The binder covers a surface of an archaeal HigB family toxin, from a type II toxin-antitoxin system, where an exposed strand runs beside helices. Aromatic and aliphatic side chains form a hydrophobic patch there, bordered by lysines and acidic residues.

Target sequence: MEYSLEFDEGWDHYFKKLDKSMKGRVWKKILQLKGNIPSRHLKKGLDFYVSEIGQYRLCYKIDGKKMAKTIYFVGTHKEYEKWLGI

Starting binder, a nanobody: QVQLVESGGGLVQAGGSLRLSCAASGATSSLESVTWFRQAPGKEREFVAAVVLEIGGTTYLPSVKGRFTISRDNAKNTVYLQMSSLKPEDTAVYYCGGSREPLWRNEEYIDYWGQGTQVTVSS

Predicted starting complex, target first:
């Protein structure tokens, strides 16, 4: 059984900044998210999961009841810390 | 060289439903995403919904989320926009756009445009 994928309305802003090689790597990771893969949950209260792609971080939410994952952010480690407010 | 043709527009009463179709032909393997935009008289063209063809991932304008559903039939090279709970504010010409990248919200990302189909929602 596969998860449906949704994208946050601001997704384009982050994805368009990636170079061609990184766009491909990020896309491959996103495709894997359709499956039931191990996912690292962030701290309590933020309710995000994160996957690492080299120095980049891909952040998403999982709704197990709807079998849906919503992708919110991709960026460098530095951008990710700023996005989280840490 | 991709050709996009919209169909399914028409006149419907508020609260009603319509299904729009965007049929693609030509070099369709180059398409990575299909996006619906709409343009009301005197307004700029605005994003409505998009689907990434390879993975089926979707995104929606917040005001239509829950009322509109975008879907794809890759075997028929066709993308659908099922519109429900229609409001007079949804009146517009609806365009489908195709992109060779999975980018969709800004019309600058669109490589191919259809001619549009009119949707009119009466109160």
């Amino acid at each position: 059984m596969e998860y449906s994928l949704e994208f946050d309305e601001g997704w384009d802003h982050y994805f368009k900044k990636l170079d061609k090689s990184m766009k491909g790597r990020v896309w491959k990771k996103i495709l894997q998210l359709k499956g039931n893969i191990p996912s690292r949950h962030l701290k309590k209260g933020l309710d995000f999961y994160v996957s690492e792609i080299g120095q980049y971080r891909l952040c998403y939410k999982i709704d197990g009841k709807k079998m849906a994952k919503t992708i919110y952010f991709v960026g460098t480690h530095k951008e990710y810390e700023k996005w989280l407010g840490i | 060289q991709v050709q996009l043709v919209e169909s399914g527009g028409g006149l419907v009463q508020a609260g009603g439903s319509l299904r729009l179709s965007c049929a693609a032909s030509g070099a369709t393997s180059s398409l990575e995403s299909v996006t619906w935009f709409r343009q009301a008289p005197g307004k700029e063209r605005e994003f409505v919904a998009a689907v990434v063809l390879e993975i089926g991932g979707t995104t929606y304008l917040p005001s239509v989320k829950g009322r509109f559903t975008i879907s794809r039939d890759n075997a028929k090279n066709t993308v659908y926009l099922q519109m429900s709970s229609l409001k007079p504010e949804d009146t517009a010409v609806y365009y489908c756009g195709g992109s060779r990248e999975p980018l969709w919200r800004n019309e600058e990302y669109i490589d191919y445009w259809g001619q549009g189909t009119q949707v009119t929602v009466s109160s």

All structures and binding effects described here are computed predictions, not experimental findings. Residues are numbered sequentially along each chain, without an antibody numbering scheme.

At the start, the binder's CDR2 loop pairs with the target's strand at Leu5 and Phe7, while CDR3 lies against the helices. Each trial mutates the best design so far, called the parent, and is compared with it.

Trial 1 changes Pro102 to Leu in CDR3, where the proline rests on the target's Phe15 and Trp27. With leucine installed, the binder is predicted to be far inferior. No reliable pose emerges. With these particular neighbours, the loop may depend on proline's rigidity or compactness.

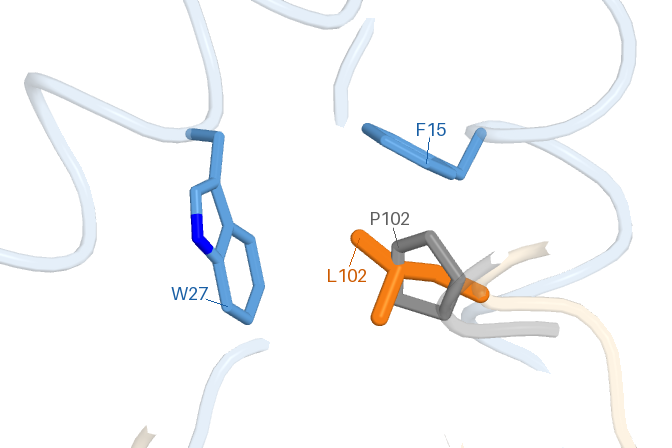
Pro102 to Leu beside target Phe15 and Trp27, with the old side chain gray, the new one orange and target residues blue. The close-ups each come from a single predicted structure, whose polar contacts are dashed; the discussion ignores those that don't recur across predictions.

Trial 2 changes Leu103 to Asn, replacing a CDR3 side chain that lies against the target's Asp12, Phe15 and Lys16. The binder is now expected to bind much less readily. It cannot be placed with confidence, and a short polar amide is probably a poor cover for a phenyl ring and a lysine's hydrocarbon stem.

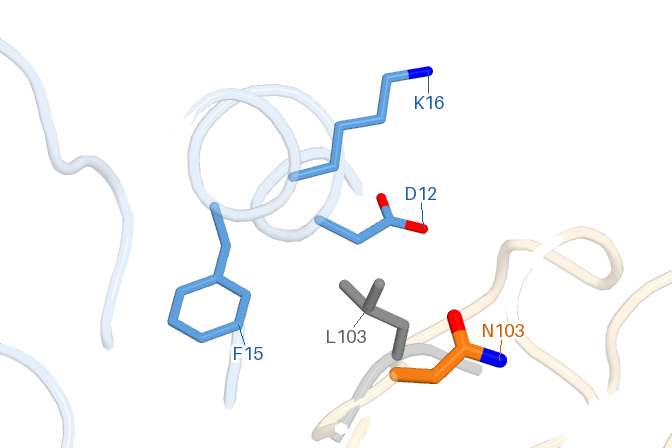
Leu103 to Asn, with target Asp12, Phe15 and Lys16.

Trial 3 combines Gly57 to Leu, Arg105 to Asn and Tyr109 to Phe. In CDR2, the glycine grazes target Leu5 and Phe7. In CDR3, the arginine hydrogen-bonds to the backbone of target Glu9, and the tyrosine to target Lys16. The prediction is a large loss in affinity. The pose is uncertain, and either lost hydrogen bonds or crowding at the strand could be responsible.

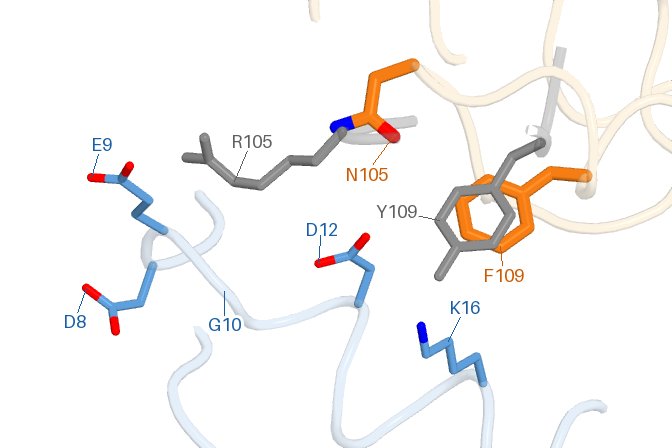
Arg105 to Asn and Tyr109 to Phe, near target Glu9, Asp12 and Lys16.

Trial 4 changes Ile55 to Met, Gly56 to Asp and Leu103 to Ala. The CDR2 isoleucine sits against target Leu5, Phe7, Trp27 and Leu31, the glycine brushes Leu5, and the leucine covers Asp12, Phe15 and Lys16. With these installed, the modelled binder is much poorer. It finds no dependable pose, perhaps because hydrophobic packing is lost, though no single mutation can be blamed.

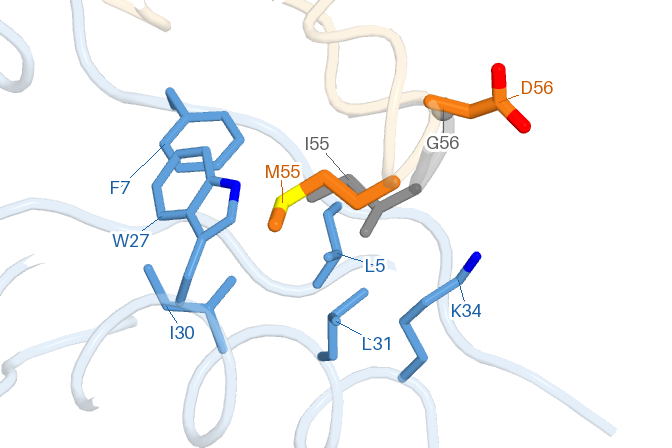
Ile55 to Met and Gly56 to Asp, near target Leu5, Phe7, Trp27 and Leu31.

Trial 5 changes Glu54 to Asp, Gly56 to Phe and Arg105 to Phe. The CDR2 glutamate skims target Trp27 and Leu31, the glycine skims Leu5, and the arginine lies along Glu9 and Asp12. This variant is predicted to bind less readily. Its placement is unresolved; removing a positive charge beside acidic residues is one possible cause.

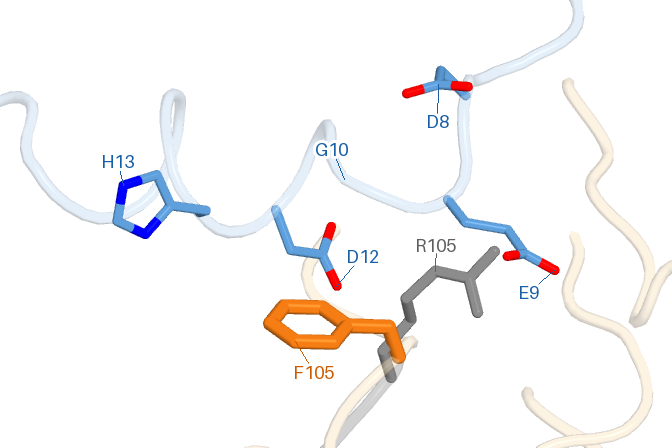
Arg105 to Phe, near target Asp8, Glu9 and Asp12.

Trial 6 changes Trp104 to Leu in CDR3. The tryptophan contacts target Phe7, Trp11 and Asp12. The computed result is a gain in affinity, and this variant becomes the parent. Leucine keeps the Phe7 contact and a backbone hydrogen bond to Asp12. Elsewhere, binder Leu103 leaves target Phe15, and hydrogen bonds to target Glu9 and Lys16 disappear. These losses do not explain the gain, though a smaller side chain may seat more easily.

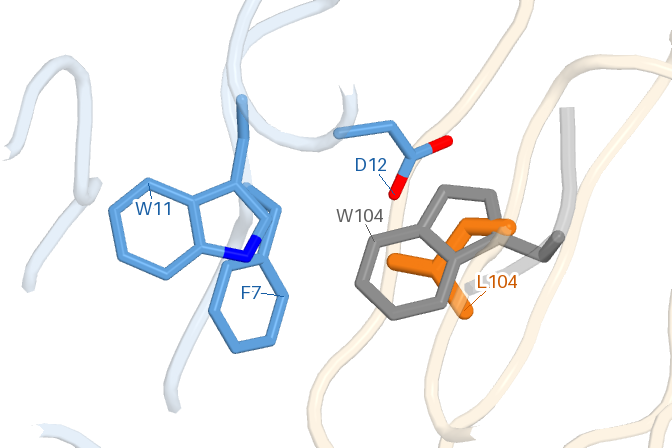
Trp104 to Leu, with target Phe7, Trp11 and Asp12.

Trial 7 changes Val52 to Ala, Pro102 to Leu and Leu103 to Phe. The CDR2 valine touches target Trp27, the proline Phe15 and Trp27, and the leucine Asp12 and Lys16. With all three installed, the binder is predicted to be far superior, and they are carried forward.

Binder Leu102 now nestles against target Phe7, Trp11 and Phe15, with a backbone hydrogen bond to Trp11. Binder Phe103 regains the Phe15 contact, while Ala52 has no lasting contact. Nearby, binder Glu54 settles on target Trp27, Ile55 trades target Phe7 for Ile30, and Glu101 leans on target Lys23. The same Pro102 to Leu mutation fares badly in trial 1, so its effect depends on context. Smaller residues at binder positions 52 and 104 may make room for it, but the credit cannot be divided.

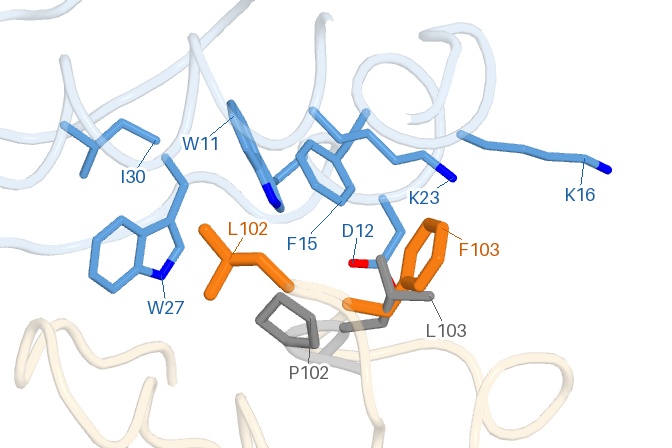
Pro102 to Leu and Leu103 to Phe, near target Trp11, Phe15, Lys16 and Trp27.

Trial 8 changes Ser33 to Ala in CDR1, where the serine makes no consistent contact with the target. The binder is now expected to bind more readily, and this design becomes the parent. Alanine makes no consistent contact either, so any benefit is presumably indirect, perhaps through packing within the nanobody.

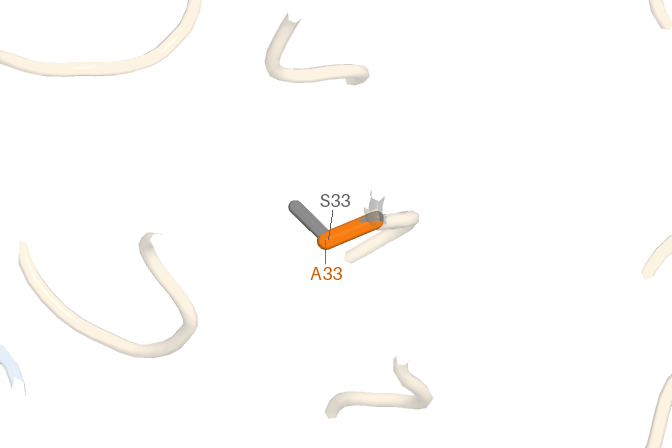
Ser33 to Ala, with no target residue close enough to draw.

Trial 9 changes Gly57 to Ala, Thr58 to Val and Phe103 to Gln. The glycine lightly touches target Leu5 and Phe7, the threonine pairs with them backbone to backbone, and the phenylalanine covers Asp12, Phe15 and Lys16. Predicted affinity falls steeply. No trustworthy pose results. A polar residue at 103 echoes trial 2, although disturbed strand pairing could also contribute.

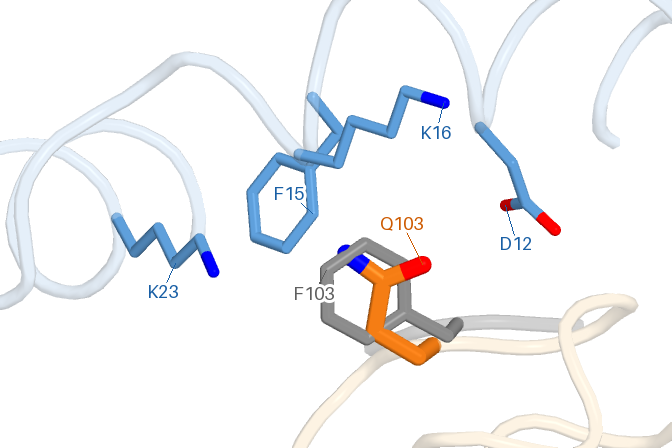
Phe103 to Gln, with target Asp12, Phe15, Lys16 and Lys23.

Trial 10 changes Leu104 to Tyr. In this parent, the leucine sits against target Phe7 and Trp11. With tyrosine installed, the modelled binder is far inferior. The pose shifts: tyrosine moves onto target Asp12, Phe15 and Lys16 and hydrogen-bonds to Lys23, while binder Phe103 reaches target Phe7 and Trp27. The ring probably fits leucine's site poorly and displaces the loop.

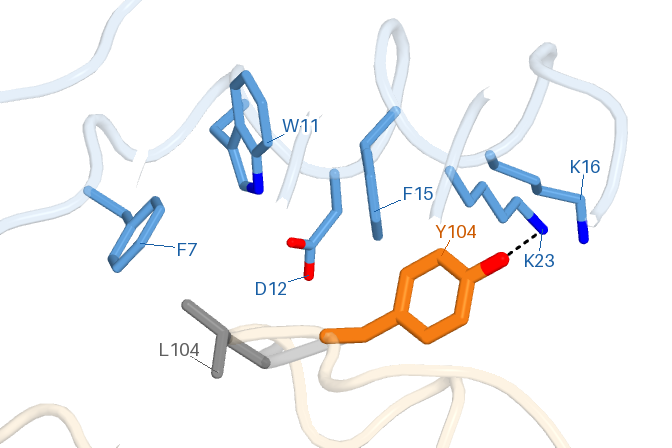
Leu104 to Tyr, near target Phe7, Trp11, Phe15 and Lys23.

Trial 11 changes Tyr109 to Ile, removing a ring that rests on target Asp12 and Lys16. The variant is predicted to bind far less readily. Isoleucine has no stable hold on the target, and binder Glu32 and Glu54 lose target Trp27 as other contacts rearrange. A short, branched hydrocarbon seems unable to engage this charged rim.

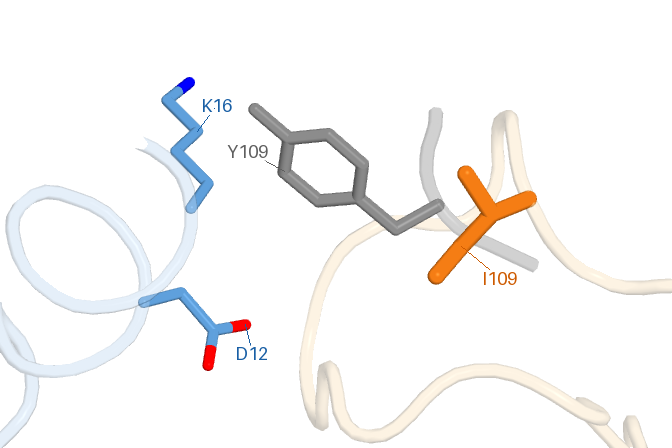
Tyr109 to Ile, with target Asp12 and Lys16.

Trial 12 changes Leu104 to Ile, swapping the residue against target Phe7 and Trp11 for its isomer. The calculation gives a large loss in affinity. Isoleucine keeps the same partners, and binder Arg105 even gains a salt bridge to target Glu9, so the contacts offer no explanation. Branching next to the backbone may strain the loop.

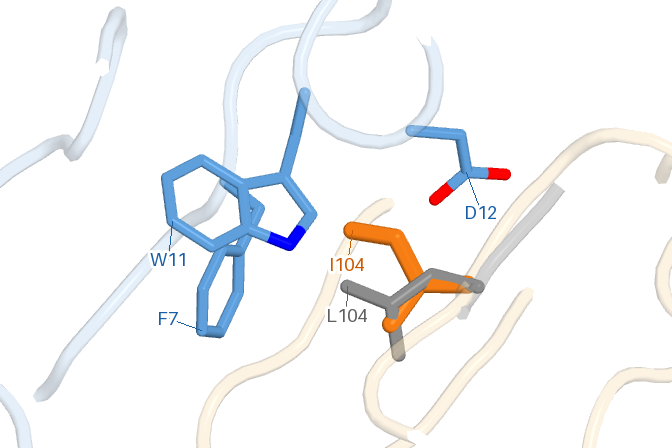
Leu104 to Ile, with target Phe7, Trp11 and Asp12.

Trial 13 changes Ile55 to Tyr. The isoleucine touches target Trp27 and Ile30, and its backbone hydrogen-bonds to Lys34. With tyrosine in place, the binder is expected to be much weaker. It has no convincing pose, suggesting that this hydrophobic spot cannot accommodate a long ring with a polar tip.

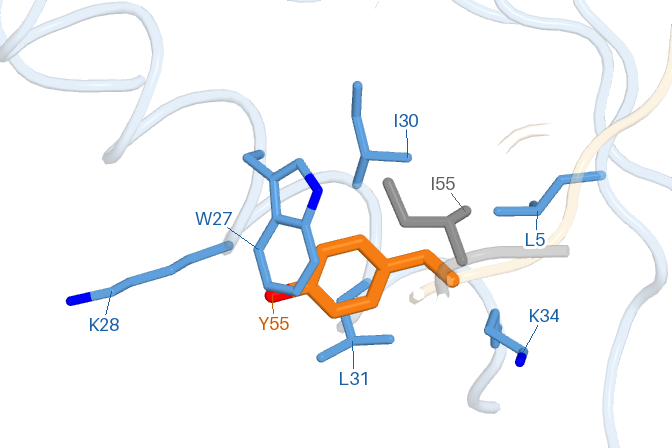
Ile55 to Tyr, laid onto the parent's pose, near target Trp27, Ile30 and Lys34.

Trial 14 changes Tyr109 to Glu, again replacing the ring on target Asp12 and Lys16. The binder is predicted to bind about as before, and the parent is kept. Glutamate lies along Lys16 and forms a salt bridge with it, while binder Asn106 gains packing against target Asp12. Charge pairing apparently compensates for the ring, which isoleucine cannot do.

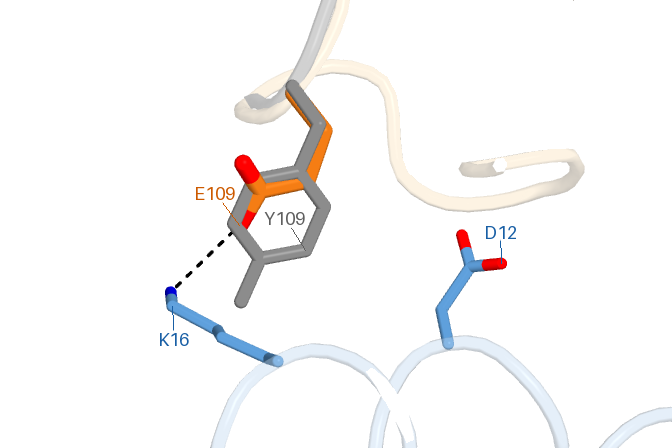
Tyr109 to Glu, with target Asp12 and Lys16.

Trial 15 changes Leu102 to Tyr, where the leucine meets target Phe7, Trp11 and Phe15. Computed affinity drops sharply. Tyrosine touches Phe15 and Trp27, as the original proline does, and loses both the packing on Phe7 and Trp11 and the backbone hydrogen bond to Trp11. It is probably too large to sit where leucine does.

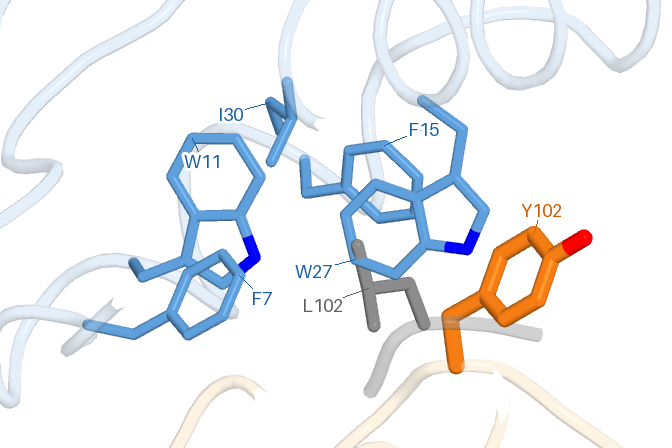
Leu102 to Tyr, near target Phe7, Trp11, Phe15 and Trp27.

Trial 16 changes Ile55 to Pro, Phe103 to Leu and Leu104 to Thr. On the target, the isoleucine covers Trp27 and Ile30, the phenylalanine Asp12, Phe15 and Lys16, and the leucine Phe7 and Trp11. With these installed, the binder is predicted to be far inferior. No clear pose forms. Each mutation trims hydrophobic surface, and proline may also distort CDR2, but their effects cannot be separated.

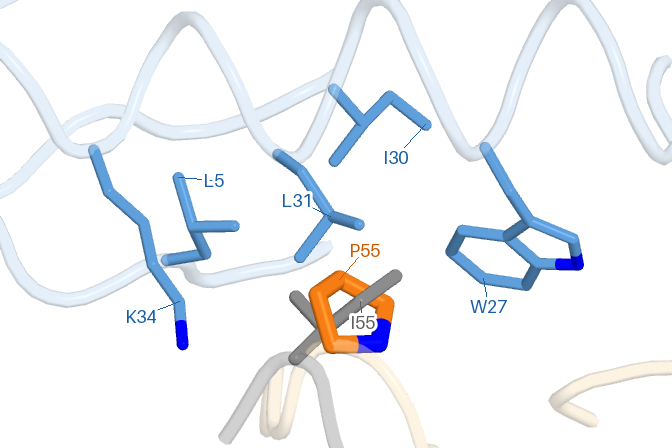
Ile55 to Pro, near target Trp27, Ile30 and Lys34.

Trial 17 changes Leu104 to Trp, restoring the original residue against target Phe7 and Trp11. The binder is now expected to bind much less readily. Tryptophan keeps those partners and also reaches target Trp27, which binder Glu32 and Glu54 release. Its bulk likely rearranges the interface, consistent with trials 6 and 10.

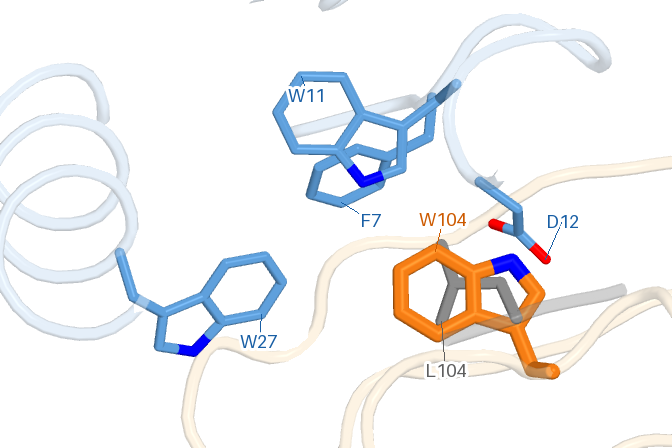
Leu104 to Trp, with target Phe7, Trp11, Asp12 and Trp27.

Trial 18 changes Glu32 to Val in CDR1, where the glutamate hydrogen-bonds to target Trp27. Predicted affinity is essentially unchanged, and the parent stays. Valine only grazes the ring, so that hydrogen bond seems to be worth little by itself, as is common for bonds that compete with water.

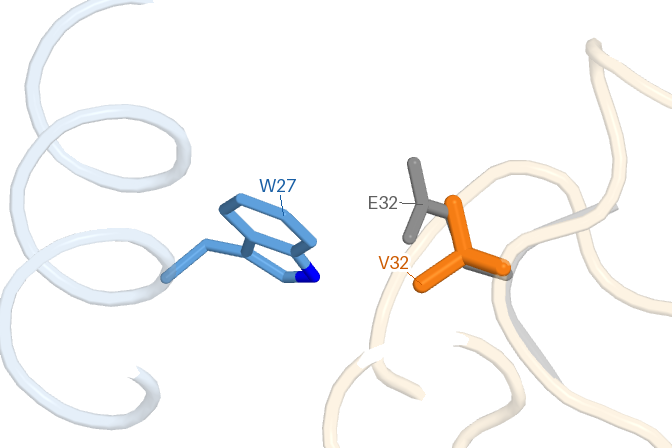
Glu32 to Val, beside target Trp27.

Trial 19 changes Gly57 to Tyr, Thr59 to Trp and Leu104 to His. The glycine brushes target Leu5 and Phe7, the CDR2 threonine touches Phe7 and hydrogen-bonds to its backbone, and the leucine contacts Phe7 and Trp11. With these installed, the modelled binder is much poorer. Its position is uncertain. Large rings may crowd the strand, or histidine may suit the hydrophobic patch poorly.

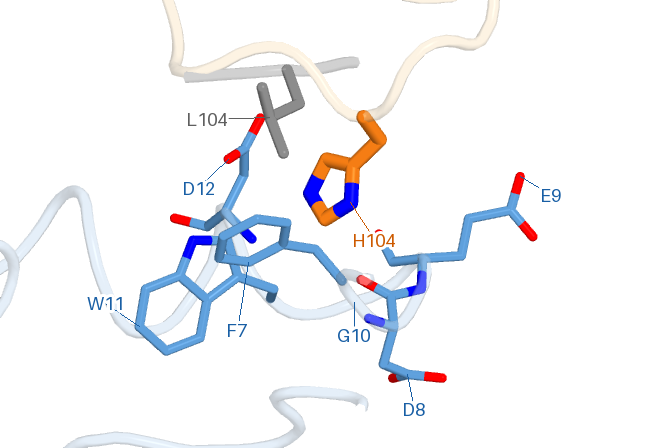
Leu104 to His, near target Phe7, Trp11 and Asp12.

The best design overall comes from trial 8 and carries Ser33 to Ala, Val52 to Ala, Pro102 to Leu, Leu103 to Phe and Trp104 to Leu. It is predicted to bind far better than the starting nanobody, with a confidently modelled interface.

Final sequence: QVQLVESGGGLVQAGGSLRLSCAASGATSSLEAVTWFRQAPGKEREFVAAVALEIGGTTYLPSVKGRFTISRDNAKNTVYLQMSSLKPEDTAVYYCGGSRELFLRNEEYIDYWGQGTQVTVSS

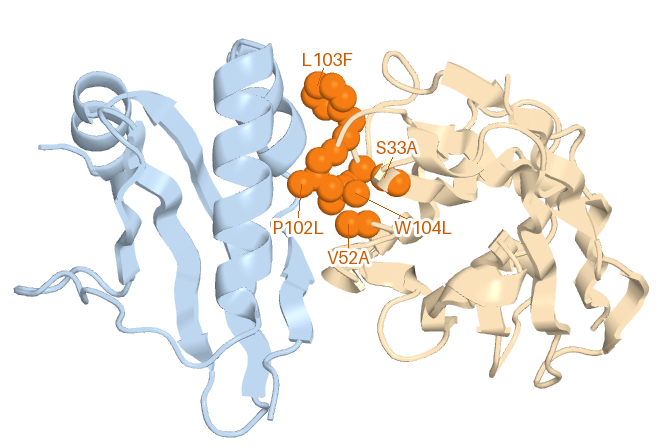
The final complex, with the target pale blue, the binder pale orange and side chains that differ from the start as orange spheres.

Against this target, the predictions favor a hydrophobic CDR3 with a precise shape: leucines at 102 and 104 against target Phe7 and Trp11, and phenylalanine at 103 across Phe15 and Lys16. Alanines at binder positions 33 and 52 accompany this arrangement. In CDR2, they favor keeping Ile55 on target Trp27 and Ile30, with Thr58 and Thr59 bonded to the exposed strand. Around the rim, the best design retains salt bridges from binder Lys65 to target Glu6 and from binder Glu101 to target Lys23, along with CDR3 backbone hydrogen bonds to target Asp12. Binder position 109 does best with a side chain that reaches target Lys16, either tyrosine or glutamate, while position 32 tolerates valine.

The predictions argue against tyrosine at binder positions 55 or 102, a polar amide at 103, large rings or isoleucine at 104, and isoleucine at 109. Replacing Gly56 or Gly57 also looks risky, although those changes are tested only alongside other mutations.